# Design review: a minibinder against a heme oxygenase-like protein

Target, a heme oxygenase-like protein from Granulicella tundricola: MRMGLGRSEYVFCLQRLHGVVAAWEKAATGHVGDAIRPEWLRSVVKQRLRRPMLERDLAHFNVMNVGAGGPVLPEFQSISSLLGAMYVMEGSTLGGQLIGRHVDRVLGLVDGEGSAYFHGHRELTGSMWREFCGVLEAEIPETDGDATVAAAKAMFQMFGAWMQGSKP

Starting minibinder, 69 residues: IVKRLIELPAGEGSPVDQFEVLYRPLFLGNKKPEDLTPEEKKFFKDARKFWKENDGDFDKTNEFMEKNL

In silico complex, binder last:
Amino acid sequence: MRMGLGRSEYVFCLQRLHGVVAAWEKAATGHVGDAIRPEWLRSVVKQRLRRPMLERDLAHFNVMNVGAGGPVLPEFQSISSLLGAMYVMEGSTLGGQLIGRHVDRVLGLVDGEGSAYFHGHRELTGSMWREFCGVLEAEIPETDGDATVAAAKAMFQMFGAWMQGSKP
Amino acid sequence: IVKRLIELPAGEGSPVDQFEVLYRPLFLGNKKPEDLTPEEKKFFKDARKFWKENDGDFDKTNEFMEKNL
Repeated sequence: MRMGLGRSEYVFCLQRLHGVVAAWEKAATGHVGDAIRPEWLRSVVKQRLRRPMLERDLAHFNVMNVGAGGPVLPEFQSISSLLGAMYVMEGSTLGGQLIGRHVDRVLGLVDGEGSAYFHGHRELTGSMWREFCGVLEAEIPETDGDATVAAAKAMFQMFGAWMQGSKP
Repeated sequence: IVKRLIELPAGEGSPVDQFEVLYRPLFLGNKKPEDLTPEEKKFFKDARKFWKENDGDFDKTNEFMEKNL
């Protein structure tokens, strides 16, 4: 783990994360082609919103206006492609407690104040991942498998490029 | 569909890839993949293997990563 992580570098990372997460959560709560969004999908998305955690973290560092910068996400044309992209957003919680504890130690954060995003759902992370995988198995038709995988790969590439890019 | 996603090849977006790539500045700095130490490369290789062998279990994979990081 990096011992020399600075406060400003961490805040920049939080700002980049806010850009992706805000864009994703706007897309995930918006239209899916011409389909009416079923209640189970709205519930699954609502249970996993993390934008408020990032905004609370940024407020801890006195960053109140997180601005306009974020990637442009395509409108999802099917529920299966939205769930494929969601696989990446949910998968990004892997190792979050590890990162959260590291950041807390290096920056002297108390009780996870400033690192709520990384601590995420804490002890519930495993069960929430298993529940999400259950949704994927239950709701994605076999014929949508290629589209789902393609959406996951595309979301990963976009997220990675955004996080590695310079300030917008 | 879950099995296909869990078994994505290295670099194609599994949660271990996501951990490595998305949060790189926080624990690897600006290191490029070719600049990783043999120990860092082995950690991610072993974590991907563990992830696949354990059917994408978050709790087990997080425990593995904590013990080996």

The site is mostly helical and largely hydrophobic. Binder helix 2 lies along target residues Y87 to I99 and against F156 and F159. Helix 1 meets the target around L136 and V149, while helix 4 covers target L94 and W129. Target R101, R130, D146 and K153 supply salt bridges.

All structures and binding outcomes here are computed predictions, with no measured affinities behind them. Each trial changes the binder and is compared with the reference, the best design up to that point.

## 1. L5F

Binder L5, in helix 1, rests against target Y87 and V149, and its backbone hydrogen-bonds to Y87. Phenylalanine leaves predicted binding about the same and is not kept. The ring also reaches target L136, T148 and A152, but the hydrogen bond disappears, perhaps offsetting the wider contact.

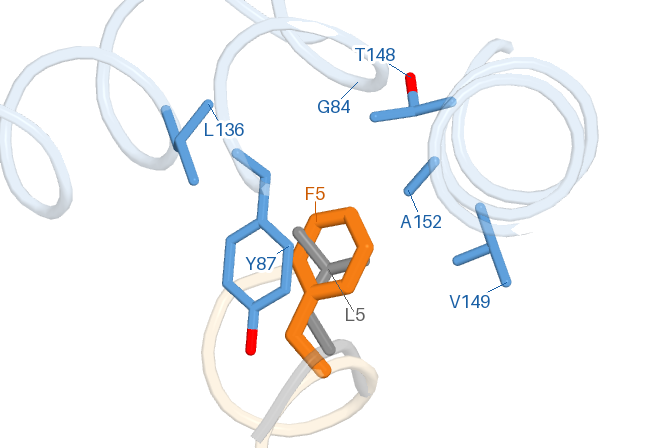
L5F beside target Y87, L136, T148, V149 and A152, with the old side chain gray, the new one orange and target residues blue. Each close-up shows one of several predicted models, with close polar atoms joined by dashes; only those that persist from model to model count as bonds in the text.

## 2. L22K/N62V

L22 in binder helix 2 touches target F159, and N62 in helix 4 hydrogen-bonds to the backbone of target G95. The pair is predicted to improve binding and becomes the reference.

K22 retains F159, adds target L17 and S92, and hydrogen-bonds to the S92 backbone, a bond that binder Y23 gives up. V62 only grazes target L94 and G95. Lysine may fit because its hydrocarbon stem covers nonpolar surface while its amine reaches a backbone carbonyl, though this trial alone cannot separate the changes.

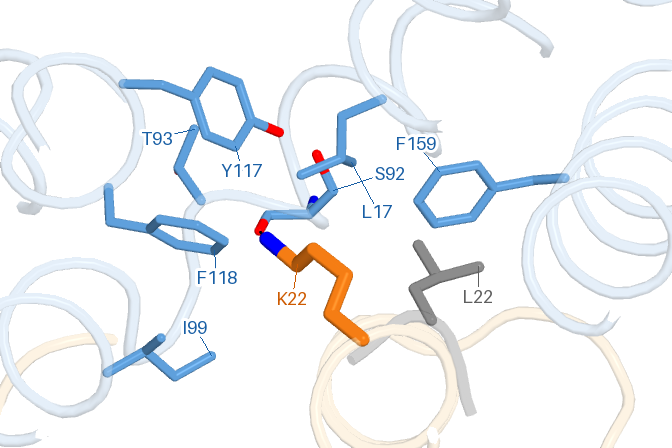
L22K with target L17, S92, Y117, F118 and F159.

## 3. F58M

The ring of F58, in binder helix 4, sits among target G91, T93, L94, T125, G126 and W129. With methionine, expected affinity hardly moves, and the reference stands. M58 holds only L94 and W129, suggesting that a flexible hydrophobic side chain covering these residues can suffice.

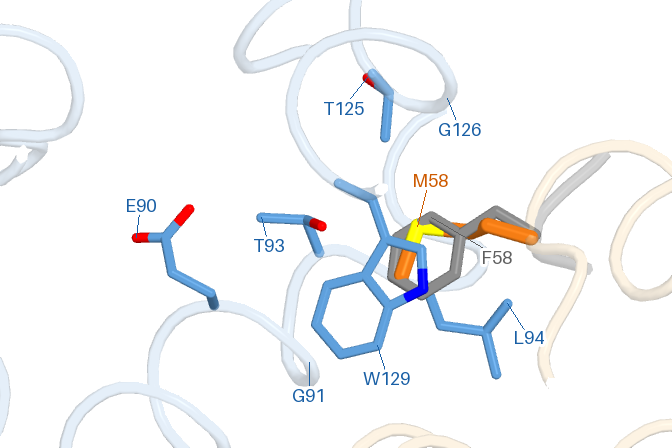
F58M among target G91, T93, L94, T125 and W129.

## 4. L8Y/L69F

Both binder leucines lie in loops, L8 against target K153 and the terminal L69 against target M1. This variant is predicted to bind more weakly, so both leucines stay. Y8 adds target V149, and F69 trades M1 for target L98. The bulkier rings may be awkward to accommodate, but the contacts do not explain the loss or assign it to either change.

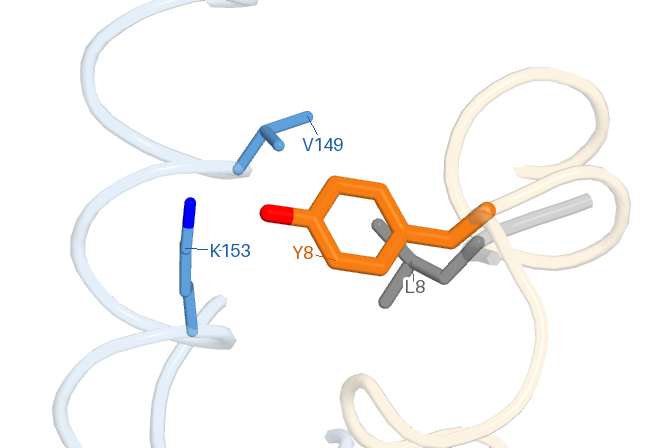
L8Y next to target V149 and K153.

## 5. E7D

E7, in binder helix 1, has no lasting contact with the target. Shortening it to aspartate makes no appreciable difference to predicted binding, and E7 remains. D7 is likewise out of contact, so a change that preserves the charge probably has little to act on.

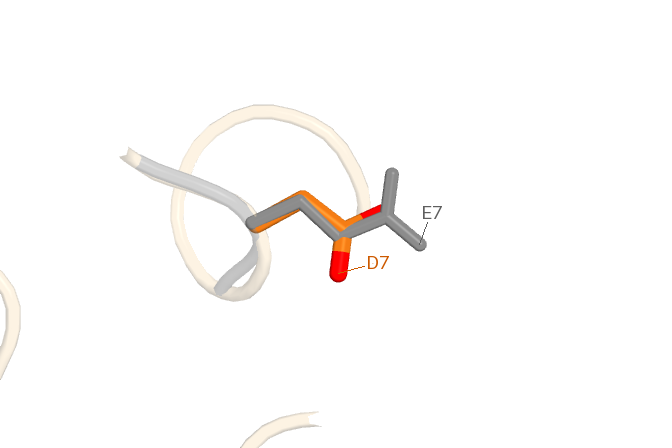
E7D, with no target residue near enough to be drawn.

## 6. E12S/V62M

Binder loop residue E12 forms a salt bridge with target K153, while V62 in helix 4 skims target L94 and G95. Affinity is expected to stay level, and neither change is adopted. S12 touches K153 without the charge pairing, and M62 only brushes target L94, G95 and R101. The salt bridge appears dispensable, as exposed ones often are when water competes for the charges.

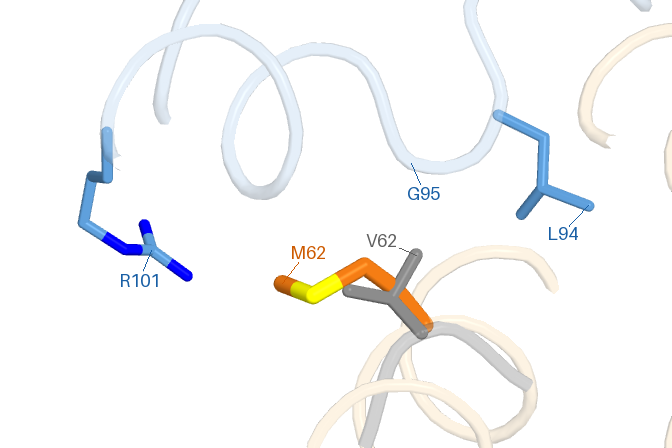
V62M near target L94, G95 and R101.

## 7. I1Q/L5M

At the binder's N-terminus, I1 contacts target L136, E137, I140, G145 and T148, with a backbone hydrogen bond to E137. Nearby, binder L5 meets target Y87 and V149. The variant is predicted to bind about as well as the reference, which is retained. Q1 keeps only I140, whereas M5 preserves the leucine's contacts and adds T148. Either the first side chain matters little or the changes compensate for each other.

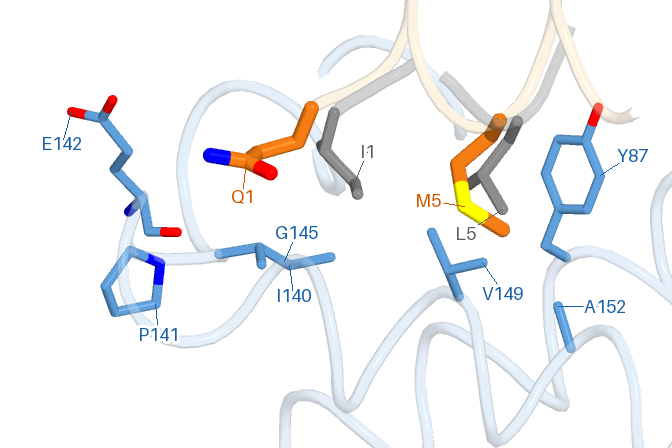
I1Q/L5M with target Y87, I140, G145 and V149.

## 8. F58M/E66Y

In binder helix 4, F58 occupies the patch around target L94 and W129, and E66 lies against target L98 while forming a salt bridge with R101. Together the changes are expected to reduce affinity sharply, and they are discarded.

M58 now touches only L94. Y66 leaves the glutamate's partners for target H102 and a hydrogen bond to R105. Since F58M alone is neutral in trial 3, the damage probably comes from E66Y or from the combination. Helix 4 may tolerate losing the aromatic ring only while its salt bridge to R101 holds.

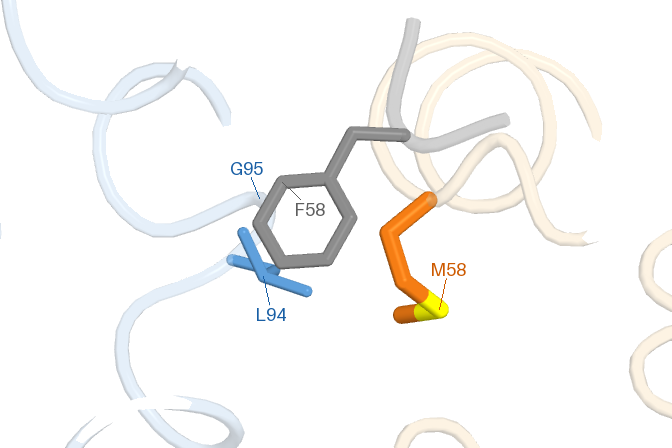
F58M near target L94 and G95, with the old binder laid onto the new pose.

## 9. P25M

P25, late in binder helix 2, makes only glancing contact with target M163. Methionine is expected to enhance affinity and is carried forward. M25 reaches target F12, C13, R16 and M163, so its longer nonpolar side chain plausibly fills space that proline leaves open. Replacing proline also restores a backbone NH, which may steady the helix.

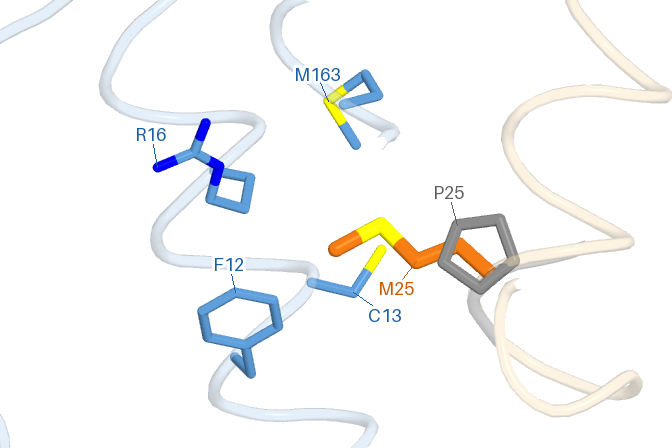
P25M with target F12, C13, R16 and M163.

## 10. V62N

Binder V62, lightly touching target L94 and G95, reverts to the starting asparagine. Predicted binding is essentially unchanged, so valine stays. N62 recovers its hydrogen bond to the G95 backbone to no evident benefit. This indifference points to L22K as the likely source of the gain in trial 2.

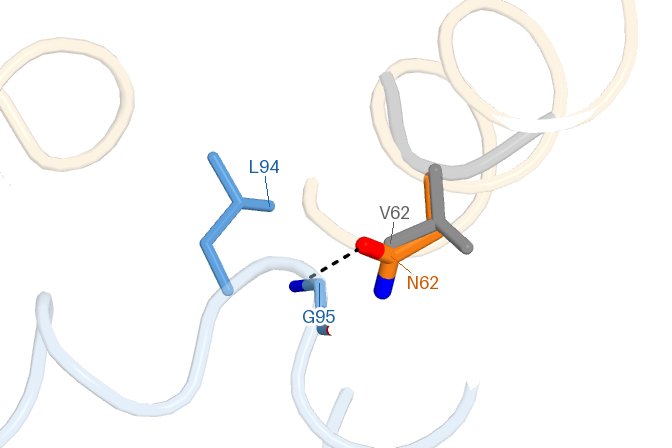
V62N beside target L94 and G95.

## 11. V2N/G13M

V2 in binder helix 1 contacts target C133, L136 and E137, and loop residue G13 lies just within reach of target Y87, V88 and F156. No real shift in affinity is predicted, and the reference holds.

N2 adds hydrogen bonds to E137 and the C133 backbone, while M13 meets target K153, F156 and Q157. However, binder E12 loses its salt bridge, and P15 loses contact with target Y87 and W129. These gains and losses may cancel.

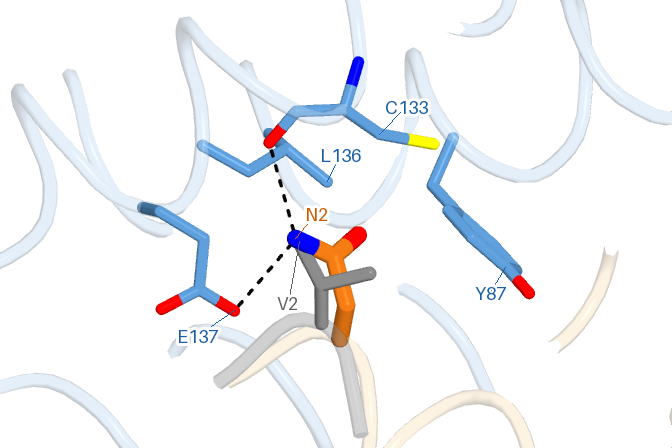
V2N with target Y87, C133, L136 and E137.

## 12. Q18L/F58Y

Q18 in binder helix 2 hydrogen-bonds to the backbone of target V88 and S92 and touches F156 and F159. Binder F58 sits by target L94 and W129. The pair is predicted neither to improve nor to impair binding and is set aside.

L18 covers similar surface without the hydrogen bonds. Y58 gains bonds to target T93 and the backbone of E90, G91 and L94. Burying a hydroxyl costs it its bonds to water, which may explain the lack of gain, although the two changes could also offset each other.

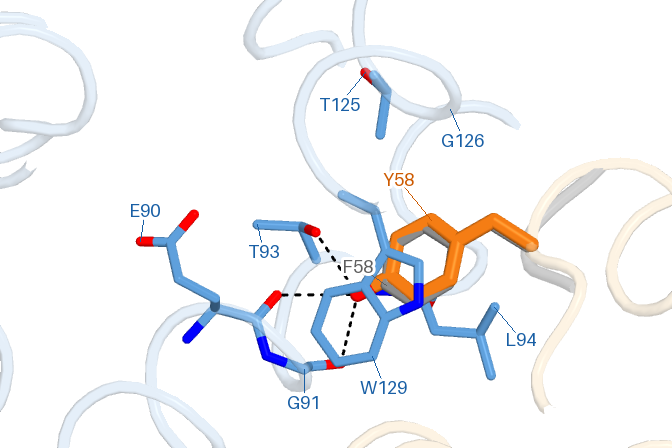
F58Y among target E90, G91, T93, L94 and W129.

## 13. Q18T/N30G

Binder Q18 bonds to the target backbone at V88 and S92, and N30, in the loop after helix 2, hydrogen-bonds to target Q164 through both side chain and backbone. The resulting design is predicted to bind more tightly and takes over as the reference.

T18 retains contact with target S92, F156 and F159 without the glutamine's hydrogen bonds, and G30 keeps only its backbone bond to Q164. Meanwhile binder K22 gains a contact and a hydrogen bond with target Y117, and M25 leaves target C13 and R16. The smaller threonine may give the lysine room to settle, or glycine may relax the loop. Neither change is tested alone.

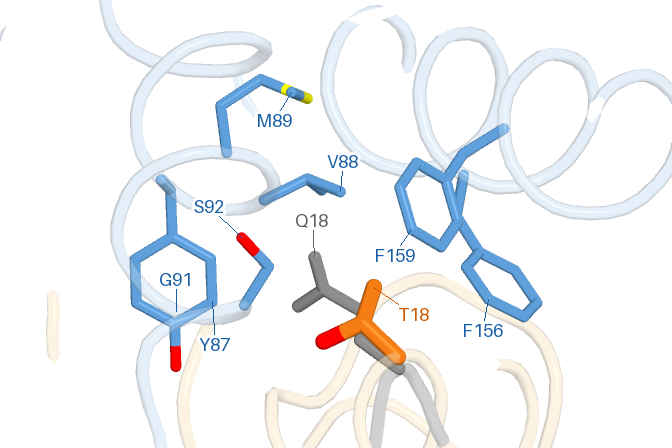
Q18T with target V88, S92, F156 and F159.

## 14. E12Q/L28A

Of these binder loop residues, E12 pairs with target K153 and L28 has no persistent target partner. Expected affinity is comparable to that of the reference, and both changes are dropped. Q12 still touches K153 without a salt bridge, and A28 stays clear of the target. The bond from binder K22 to target Y117 also disappears, which cautions against crediting it alone for the previous gain.

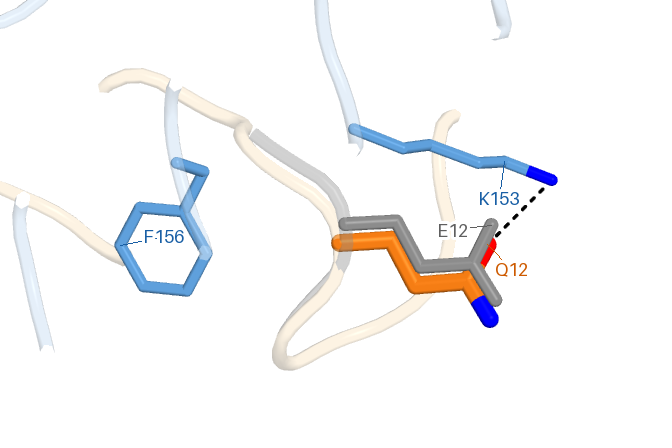
E12Q near target K153 and F156.

## 15. L5S

Binder L5 in helix 1 lies against target Y87 and V149. Serine is predicted to impair binding, and leucine is retained. S5 keeps the Y87 contact and the backbone hydrogen bond but no longer reaches V149. With phenylalanine and methionine both tolerated here, the position seems to need a sizeable hydrophobic side chain more than an exact shape.

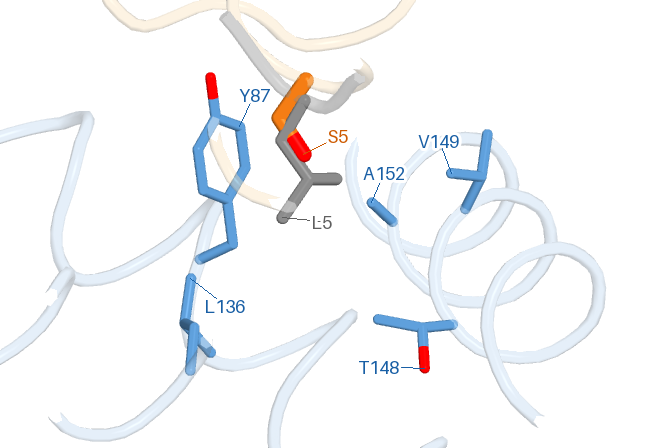
L5S with target Y87, L136, T148, V149 and A152.

## 16. P15L/G30R

P15, early in binder helix 2, nestles against target Y87, G91, L94 and W129, and the backbone of binder G30 bonds to target Q164. Predicted binding stays much as it is, and so does the reference. L15 loses L94, R30 exchanges the Q164 bond for contact with target F12, and binder V21 leaves target F156 and F159. New backbone hydrogen bonds from binder I1 and G11 to target E137 and Q157, respectively, may make up the difference.

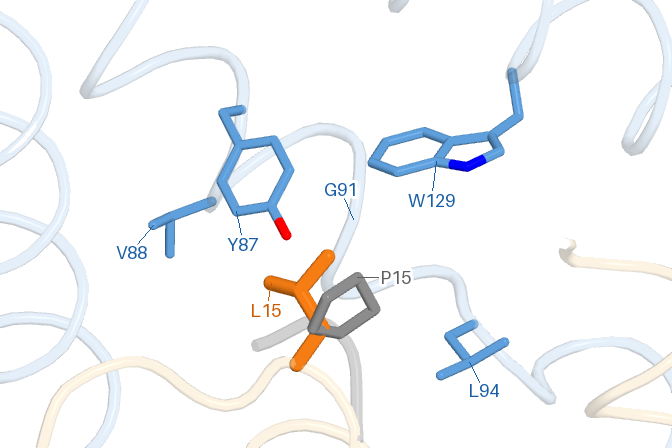
P15L among target Y87, G91, L94 and W129.

## 17. I6L

I6, in binder helix 1, only brushes target Y87. Its isomer leucine has little effect on expected affinity and is not taken up. L6 is just as marginal a contact, consistent with a position at the rim of the interface.

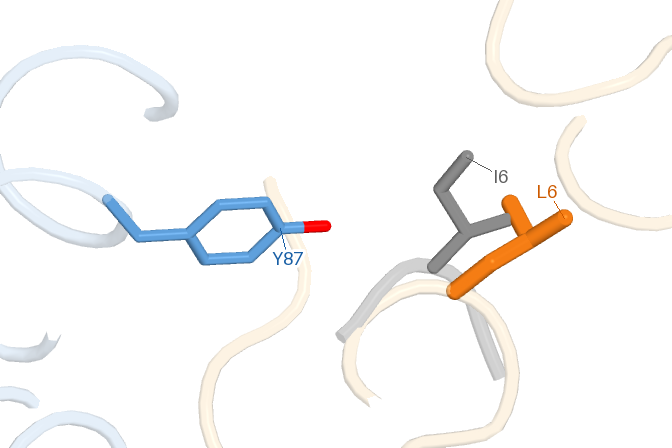
I6L beside target Y87.

## 18. V21L/M65I

V21 in binder helix 2 contacts target F156, F159, G160 and M163, while M65 in helix 4 touches target L94. The variant is predicted to bind about equally well and does not replace the reference. L21 shifts to target F159, M163 and Q164, and I65 moves to target L98. Both remain hydrophobic and probably exchange one adequate contact surface for another.

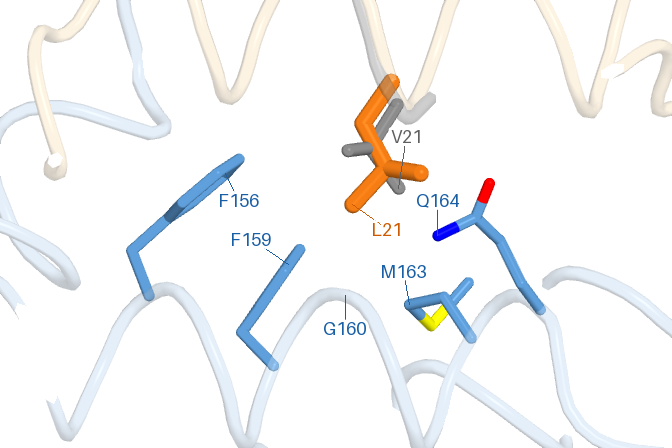
V21L with target F156, F159, G160, M163 and Q164.

## The final design and what the target favors

The best design comes from trial 13 and carries Q18T/L22K/P25M/N30G/N62V. It is predicted to bind much more tightly than the start, and its interface is modelled with confidence.

Final sequence: IVKRLIELPAGEGSPVDTFEVKYRMLFLGGKKPEDLTPEEKKFFKDARKFWKENDGDFDKTVEFMEKNL

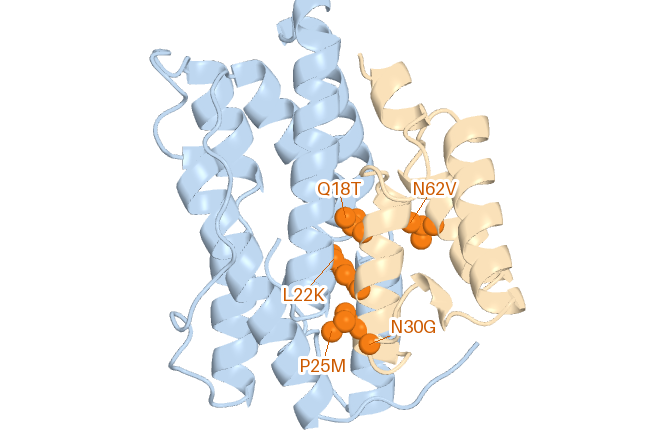
The final complex, with the target pale blue, the binder pale orange and side chains that differ from the start as orange spheres.

The predictions favor a binder whose helix 2 carries the center of the interface. Lysine suits position 22, where it reaches the target's S92 backbone, Y117 and F159. Methionine is preferred to proline at 25, ending up against target M163 and Q164. Threonine at 18 and glycine at 30 are favored as a pair. Around them, binder F19, V21, L26 and F27 provide hydrophobic cover, though of these only position 21 is varied.

On the flanks, the predictions favor a substantial nonpolar side chain at binder position 5, against target Y87 and V149. They also support keeping an aromatic residue at 58, against target L94 and W129, along with glutamate at 66 opposite target R101. Binder positions 6, 7, 12 and 62 appear tolerant of the changes tried.

The changes to avoid, on predicted affinity, are serine at position 5, the L8Y/L69F pair and above all F58M/E66Y. Extra hydrogen bonds or broader contact do not by themselves reliably improve predicted binding at this site.